The target is the invasion associated locus B family protein from Rhodopseudomonas palustris.

Target sequence: MIHRHLLLGLLSAAAVAASPCAASAQDAKAKKYAEVGGWTVESYSMDGQYMRCGAIVPGAVKIAFEKSAEGWTVVVPTTLKTIPDEIKGSVELDGKAAKASFYGGDAGRVMTFLKDPQIKALRTAKSFVVKAGQETTPVPLAGIDAALRKAAECDGKGG

Starting binder: GLSLAEMKSQFRELVKGSPEAFKAYKELRQLYRRLNETEDEEEEAEIERQIKEVFERMKREAARRGYPEVFEVLEKNPELFKFLLQYYGAAQ

In silico complex, binder last:
Amino acid sequence: MIHRHLLLGLLSAAAVAASPCAASAQDAKAKKYAEVGGWTVESYSMDGQYMRCGAIVPGAVKIAFEKSAEGWTVVVPTTLKTIPDEIKGSVELDGKAAKASFYGGDAGRVMTFLKDPQIKALRTAKSFVVKAGQETTPVPLAGIDAALRKAAECDGKGG
Amino acid sequence: GLSLAEMKSQFRELVKGSPEAFKAYKELRQLYRRLNETEDEEEEAEIERQIKEVFERMKREAARRGYPEVFEVLEKNPELFKFLLQYYGAAQ
């Protein structure tokens, strides 16, 4: 939050209006659940309601696997400034492609649901590549088995 | 039609503003969890029937609250509906 409240004390020749502090409509709150194999597992809630848990790939990449009541998703970055409502693409597991539809999540990322057989296969896979439209994101897999198990544990406890 | 951003916003406003929609939202999330955990085809069919019933209740409440189009779109796109349930209109 920039110094929007601080500007109340400035009555001199240059009154700088603070940017409005829009309570962004109760943005999701993140809470660290665990770290495992270099992955960070977080739980997310909104308005006091548990939403999902996410296992975040190590490093500076914005890749995650998320688990909720509704199932598993993989979340990858996009460079699109305007994300279409739906992006066609695929997920490739050890070189074998499956069609996928992607939806825009938070700014700068898109996601798709993964089925339970795909999640099971990911735990021992050699490669996983997400293709959302024209964008290809190879997904680091080191430590993924422990990370997915921990995210499932997190979701099973409600965060 | 509605954009995804509009659908996210309307879904969240409905769930926040209507106790009936909030109850339906929680019921739907629990039903989807049971659906994903079962391997019994008869149980799957019963849970899917219950999801449809709760969806219809939520759709009627949405229409009453001024959001009739959001659930007409979701009715035809179950994957998008599951996305909105897990995101509650916003994420990360």
């Amino acid at each position: 939050m920039i110094h929007r409240h601080l500007l109340l004390g400035l009555l001199s020749a240059a009154a700088v209006a603070a940017s409005p502090c829009a309570a962004s409509a109760q943005d999701a709150k993140a809470k660290k659940y665990a770290e495992v194999g270099g992955w960070t597992v977080e739980s997310y809630s909104m308005d006091g309601q548990y939403m999902r848990c996410g296992a975040i790939v190590p490093g500076a990449v914005k890749i995650a696997f998320e688990k909720s009541a509704e199932g598993w998703t993989v979340v990858v970055p996009t460079t699109l400034k305007t994300i279409p409502d739906e992006i066609k693409g695929s997920v490739e597991l050890d070189g074998k492609a499956a069609k996928a539809s992607f939806y825009g999540g938070d700014a700068g990322r898109v996601m798709t649901f993964l089925k339970d057989p795909q999640i099971k296969a990911l735990r021992t896979a050699k490669s996983f590549v997400v293709k959302a439209g024209q964008e290809t994101t190879p997904v680091p897999l080191a430590g993924i088995d422990a990370a997915l198990r921990k995210a499932a544990e997190c979701d099973g406890k409600g965060g | 039609g509605l954009s995804l951003a509009e659908m996210k916003s309307q879904f969240r406003e409905l769930v926040k503003g209507s106790p009936e929609a909030f109850k339906a939202y929680k019921e739907l999330r629990q039903l989807y969890r049971r659906l994903n955990e079962t391997e019994d085809e008869e149980e799957e069919a019963e849970i899917e029937r219950q999801i449809k019933e709760v969806f219809e209740r939520m759709k009627r409440e949405a229409a009453r609250r001024g959001y009739p189009e959001v659930f007409e779109v979701l009715e035809k796109n179950p994957e998008l509906f599951k996305f909105l349930l897990q995101y509650y209109g916003a994420a990360q």

Nothing here is measured in a lab: the structures are computed, and a prediction model's score decides each outcome.

## Round 1

What happens when the binder's Arg33 changes to Tyr (helix 2) and Leu80 to Met (helix 5)?

Result: The variant ranks lower, so the starting design remains the baseline. Tyr33 hydrogen-bonds to target Asp155, but Arg33's salt bridge there is gone, a possible cost. Met80 rests on target Tyr103 as Leu80 does.

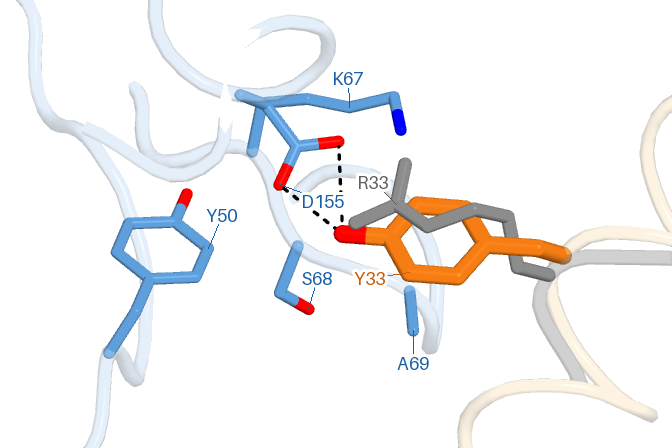
Arg33 to Tyr near Lys67, Ala69 and Asp155, with the old side chain gray, the new one orange and target residues blue. Each close-up shows one of several predicted models, with close polar atoms joined by dashes; some don't hold up in repeat predictions, and the text doesn't count them.

## Round 2

How do Leu80 to Glu and Tyr87 to Asp, both in helix 5, fare?

Result: They are predicted to be harmless together, and the baseline stays. Glu80 only grazes target Tyr103. Asp87 trades Tyr87's packing and its hydrogen bond to target Glu66 for a salt bridge with target Arg52, which may offset the losses.

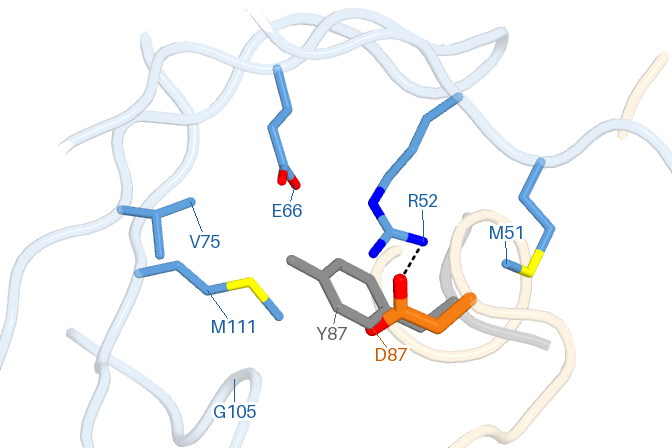
Tyr87 to Asp, with target Arg52, Glu66 and Met111.

## Round 3

What follows from Tyr32 to Leu in helix 2, plus Tyr88 to Leu and Gln92 to Glu in the C-terminal tail?

Result: Predicted affinity is lower, and the changes are dropped. Leu32 largely loses Tyr32's contact with target Glu70, while Leu88 keeps target Met46 and Met51 but loses Asp47. The smaller side chains may cover too little surface. Position 92 has no steady contact either way.

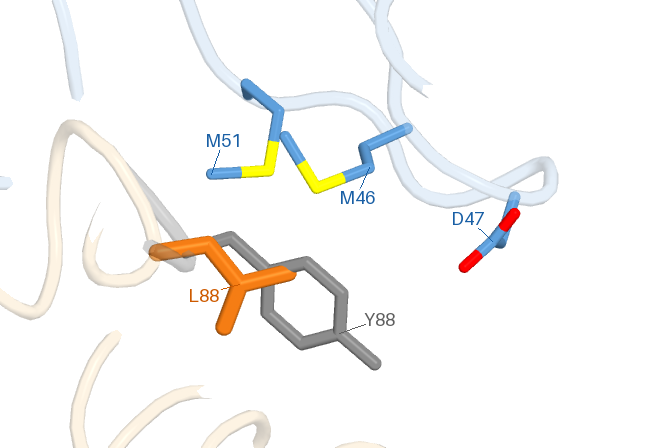
Tyr88 to Leu, with target Met46, Asp47 and Met51.

## Round 4

How does the binder respond to Gln86 to Met (helix 5) and Ala90 to Gly (tail)?

Result: This design is superior by the score and becomes the baseline. Gln86 hydrogen-bonds to target Ser68 and, through its backbone, Arg52. Met86 instead packs against target Arg52, Glu66, Ser68, Glu70, Thr73 and Phe113, suggesting that a flexible, nonpolar chain fills this site well. Gly90 loosens the contact with target Met46, and binder Tyr87 gains a hydrogen bond to target Thr73. Neither change is tested alone.

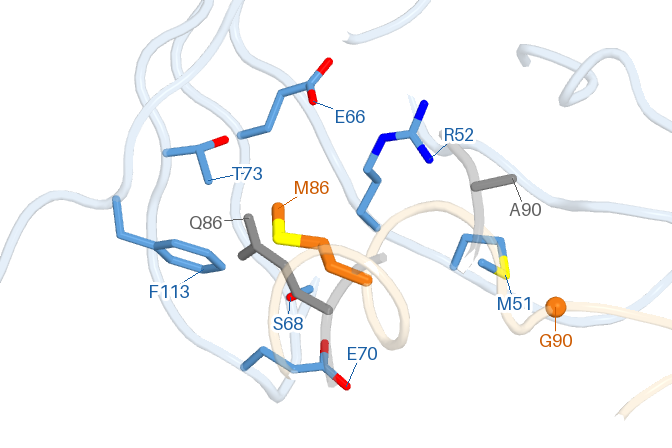
Gln86 to Met and Ala90 to Gly, with target Met51, Arg52, Ser68 and Phe113.

## Round 5

What comes of Lys8 to Arg (helix 1), Phe22 to Arg (helix 2) and Tyr87 to Arg (helix 5)?

Result: The set is predicted to be harmful and is discarded. Arg8 preserves the hydrogen bond to target Gly104's backbone, but Arg22 loses Phe22's contact with target Gln49. Arg87 forms salt bridges with target Glu66 and Asp106, yet lies near the positive Arg52 and Arg109. Repulsion may explain why the binder shifts and its Met86 loses some packing.

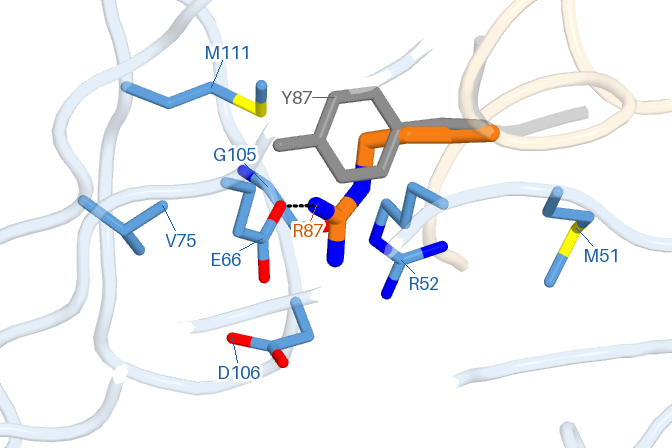
Tyr87 to Arg, with target Arg52, Glu66 and Asp106.

## Round 6

Where do Arg29 to Thr (helix 2), Lys82 to His and Met86 to Ile (both helix 5) leave the design?

Result: It ranks far lower, and the baseline stands. The complex cannot be modelled confidently, so the new contacts are unknown. In the baseline, Arg29 hydrogen-bonds to the backbone of target Tyr50 and Met51 and forms a salt bridge with Glu70, while Lys82 and Met86 lie against target Glu70 and Phe113. Shorter replacements may not reach these partners.

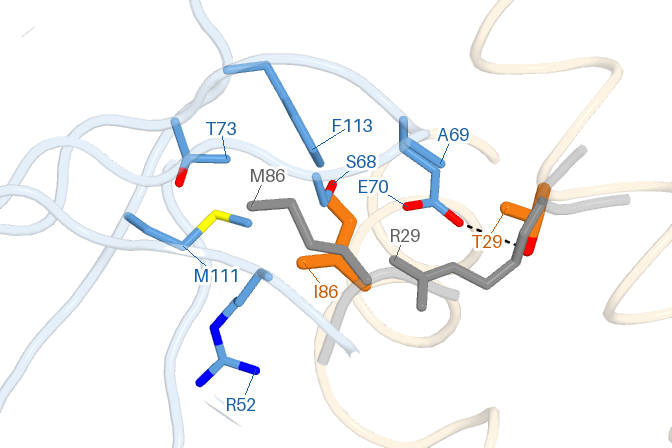
Met86 to Ile and Arg29 to Thr, with target Arg52, Glu70 and Phe113.

## Round 7

What about Ser3 to Thr (N-terminal loop), Ala5 to Glu (helix 1) and Ala91 to Gly (tail)?

Result: Predicted affinity is higher, making this the new baseline. Position 3 still just brushes target Asp85, and position 5 has no steady partner. Gly91 replaces Ala91's packing on target Asp47 with a backbone-to-backbone hydrogen bond to Met46. Glycine's flexibility may permit that bond, though its share of the gain is unknown.

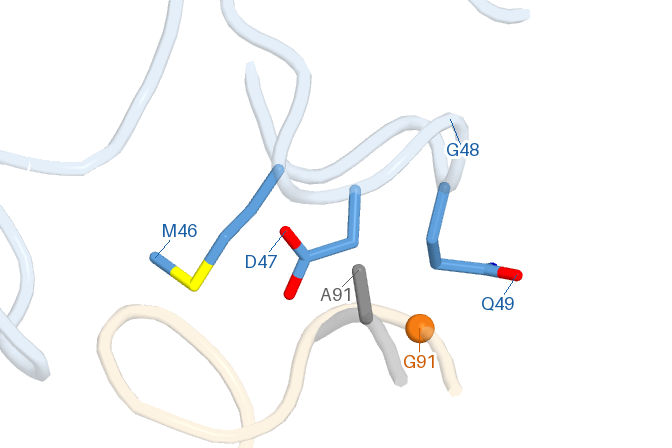
Ala91 to Gly, with target Met46 and Asp47.

## Round 8

What is the effect of Arg29 to His (helix 2), with Glu79 to Val and Met86 to Glu (helix 5)?

Result: The variant is far inferior by the score and is set aside. His29 hydrogen-bonds to target Glu70 but lacks arginine's salt bridge and backbone bonds. Glu86 brings negative charge close to target Glu66. These costs probably outweigh Val79's closer packing on target Tyr103 and Phe113.

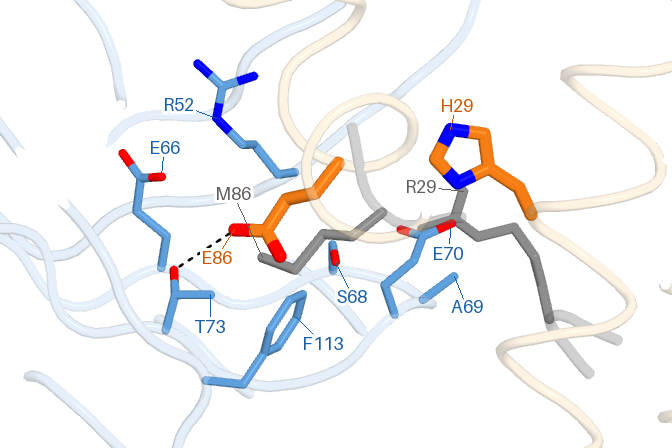
Met86 to Glu and Arg29 to His, with target Glu66, Glu70 and Thr73.

## Round 9

How do Leu4 to Arg and Lys8 to Asn (helix 1) fare alongside Leu85 to Tyr (helix 5)?

Result: Predicted affinity is much lower, so the baseline holds. In the baseline, Leu4 lies against target Asp85 and Tyr103, Lys8 bonds to target Gly104's backbone, and Leu85 rests on target Glu70. The variant has no reliable modelled placement, so contacts cannot show which change is responsible.

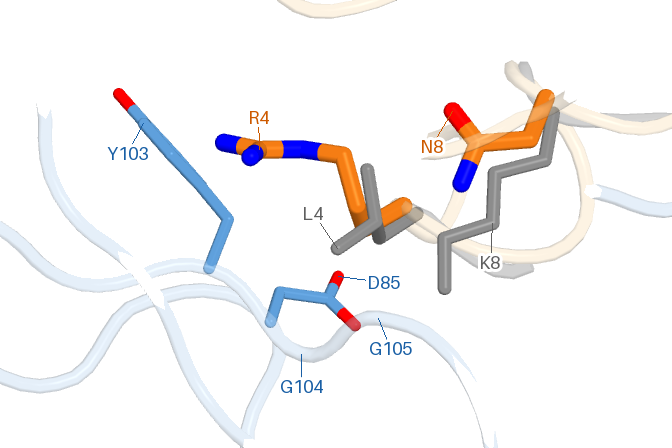
Leu4 to Arg and Lys8 to Asn laid onto the baseline's pose, with target Asp85, Tyr103 and Gly104.

## Round 10

What happens with Tyr32 to Met (helix 2), Met86 to Asn (helix 5) and Gln92 to Arg (tail)?

Result: The design ranks lower and is not kept. Met32 gains packing on target Glu70, while Arg92 makes only glancing contacts. Asn86 restores glutamine's hydrogen bonds but gives up most of methionine's packing, a plausible cost. The binder shifts, breaking hydrogen bonds or salt bridges from its Tyr87 to target Glu66 and its Arg12 to target Asp47.

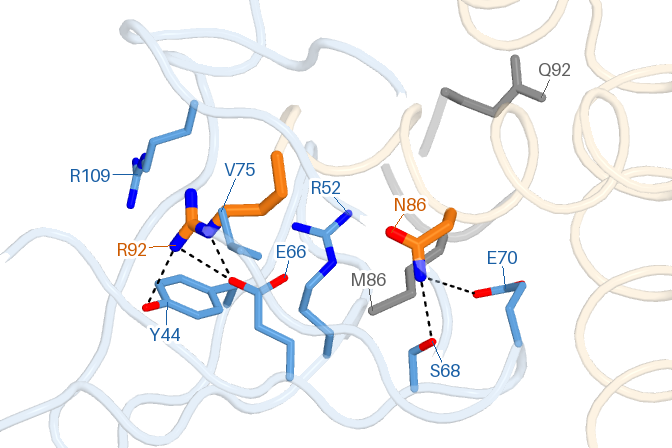
Met86 to Asn and Gln92 to Arg, with target Tyr44, Arg52, Ser68 and Glu70.

## Round 11

What follows from Lys8 to Arg (helix 1), with Leu80 to Ile and Leu85 to His (helix 5)?

Result: Together they are predicted to be harmful, leaving the baseline in place. Ile80 keeps target Tyr103, and His85 swaps packing on target Glu70 for a hydrogen bond. Arg8 misses the bond to target Gly104 this time. The binder moves, and its Arg12 and Gly91 lose their holds on target Met46 and Asp47, which may explain the decline.

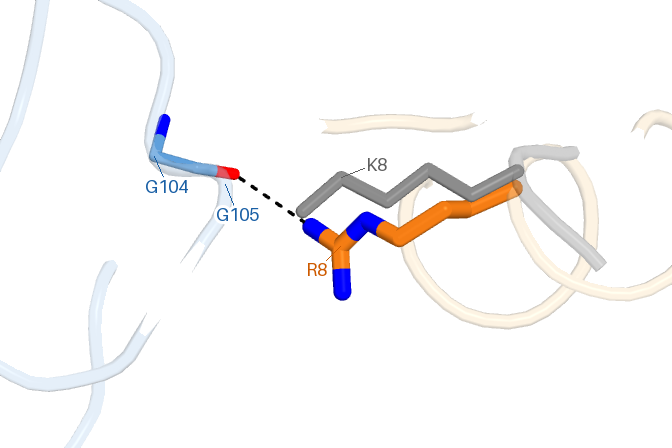
Lys8 to Arg, with target Gly104 and Gly105.

## Round 12

How does helix 5 respond to Phe83 to Tyr and Met86 to Glu?

Result: The pair ranks much lower and is dropped. Tyr83 retains Phe83's packing on target Tyr103 and Met111 and adds a hydrogen bond to Gly104's backbone, while binder Lys8 loses its own bond there. Glu86 sits near target Glu66 and Glu70. Both Glu86 variants fall steeply, which points to charge repulsion without isolating it.

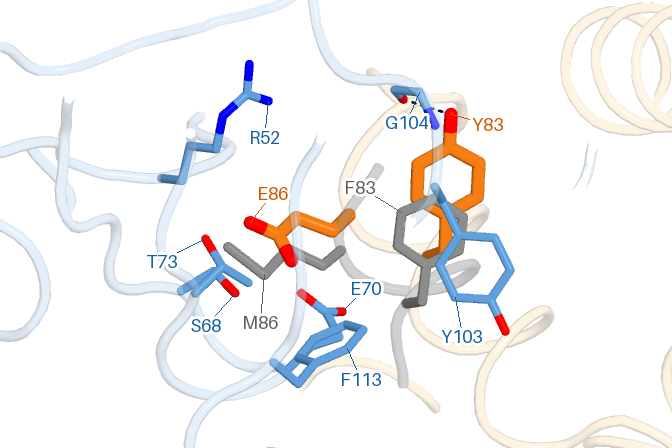
Met86 to Glu and Phe83 to Tyr, with target Glu70, Tyr103 and Gly104.

## Round 13

What comes of Leu4 to Tyr (helix 1) and Gly89 to Leu (tail)?

Result: This variant is inferior by the score, and the baseline stays. Tyr4 leaves target Tyr103, contacts Pro84 and bonds to Gly104's backbone. Leu89 packs on target Met46 and Met51, which Gly89 only skims. The added bulk may displace neighbors, since binder Lys8 and Arg12 both lose their contacts.

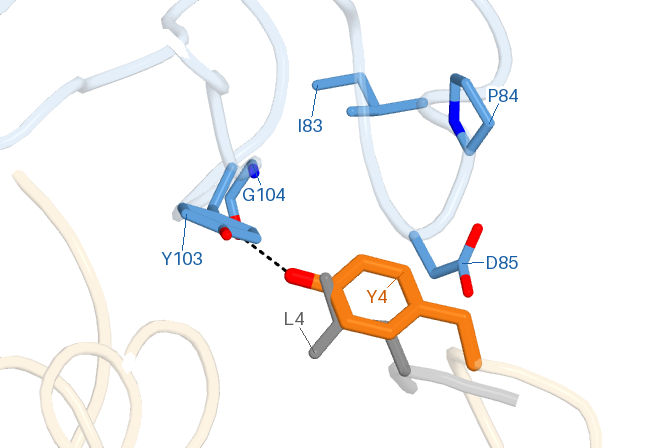
Leu4 to Tyr, with target Pro84, Asp85, Tyr103 and Gly104.

## Round 14

What about Glu13 to Asn (helix 1) and Tyr88 to His (tail)?

Result: Predicted affinity is about the same, and the baseline is retained. Position 13 has no steady partner before or after. Tyr88, which in this baseline rests on target Ser24, gives way to a histidine on Ala25, apparently an even exchange.

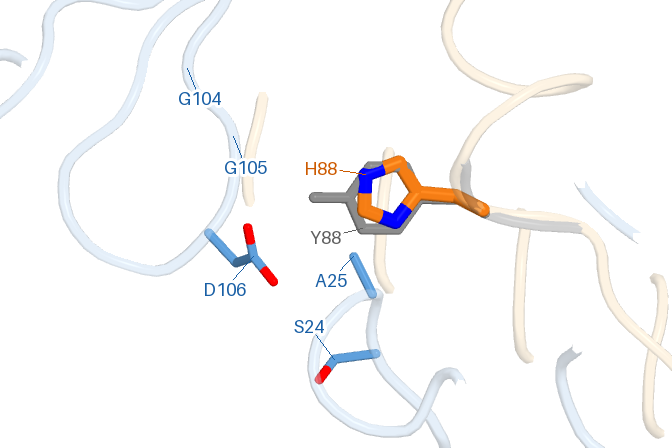
Tyr88 to His, with target Ser24 and Ala25.

## Round 15

Where do Arg12 to Glu (helix 1), Arg29 to Lys (helix 2) and Leu80 to Ile (helix 5) leave the design?

Result: It ranks lower, so the baseline stands. Glu12 loses Arg12's packing on target Met46 and salt bridge with Asp47. Lys29 keeps the salt bridge to target Glu70 but not the backbone bonds to Tyr50 and Met51, suggesting that charge alone cannot replace arginine's branched hydrogen-bonding tip. Ile80 still meets target Tyr103.

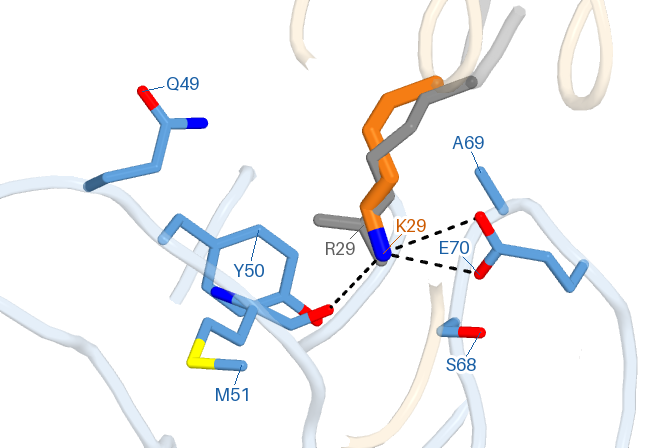
Arg29 to Lys, with target Tyr50, Met51 and Glu70.

## What the predictions favor

The best design comes from round 7 and carries Ser3 to Thr, Ala5 to Glu, Gln86 to Met, Ala90 to Gly and Ala91 to Gly. It ranks far higher than the start, with a confidently predicted interface.

Final binder: GLTLEEMKSQFRELVKGSPEAFKAYKELRQLYRRLNETEDEEEEAEIERQIKEVFERMKREAARRGYPEVFEVLEKNPELFKFLLMYYGGGQ

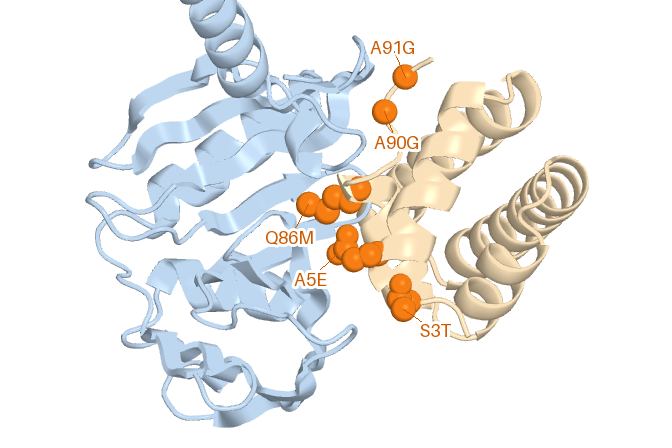
The final complex, with the target pale blue, the binder pale orange and side chains that differ from the start as orange spheres.

Changes come in groups throughout, so each preference is an inference. On binder helix 5, the predictions favor flexible, nonpolar Met86 between target Arg52, Glu70 and Phe113, with Phe83 against target Tyr103 and Met111. Tyr87 bonds to target Glu66 and Thr73, although aspartate appears tolerated there in the starting design.

Elsewhere they favor arginines at binder positions 12, 29 and 33, facing target Asp47, Glu70 and Asp155 respectively. Leu4 and Lys8 hold the target around Tyr103 and Gly104, and Gly91 bonds to target Met46's backbone. Binder positions 13 and 88 appear more forgiving.

The predictions argue against acidic or shorter side chains at binder position 86, positive charge at 87, any tested replacement for Arg29, and bulk at 4 or 89 that gains contacts at the expense of existing ones.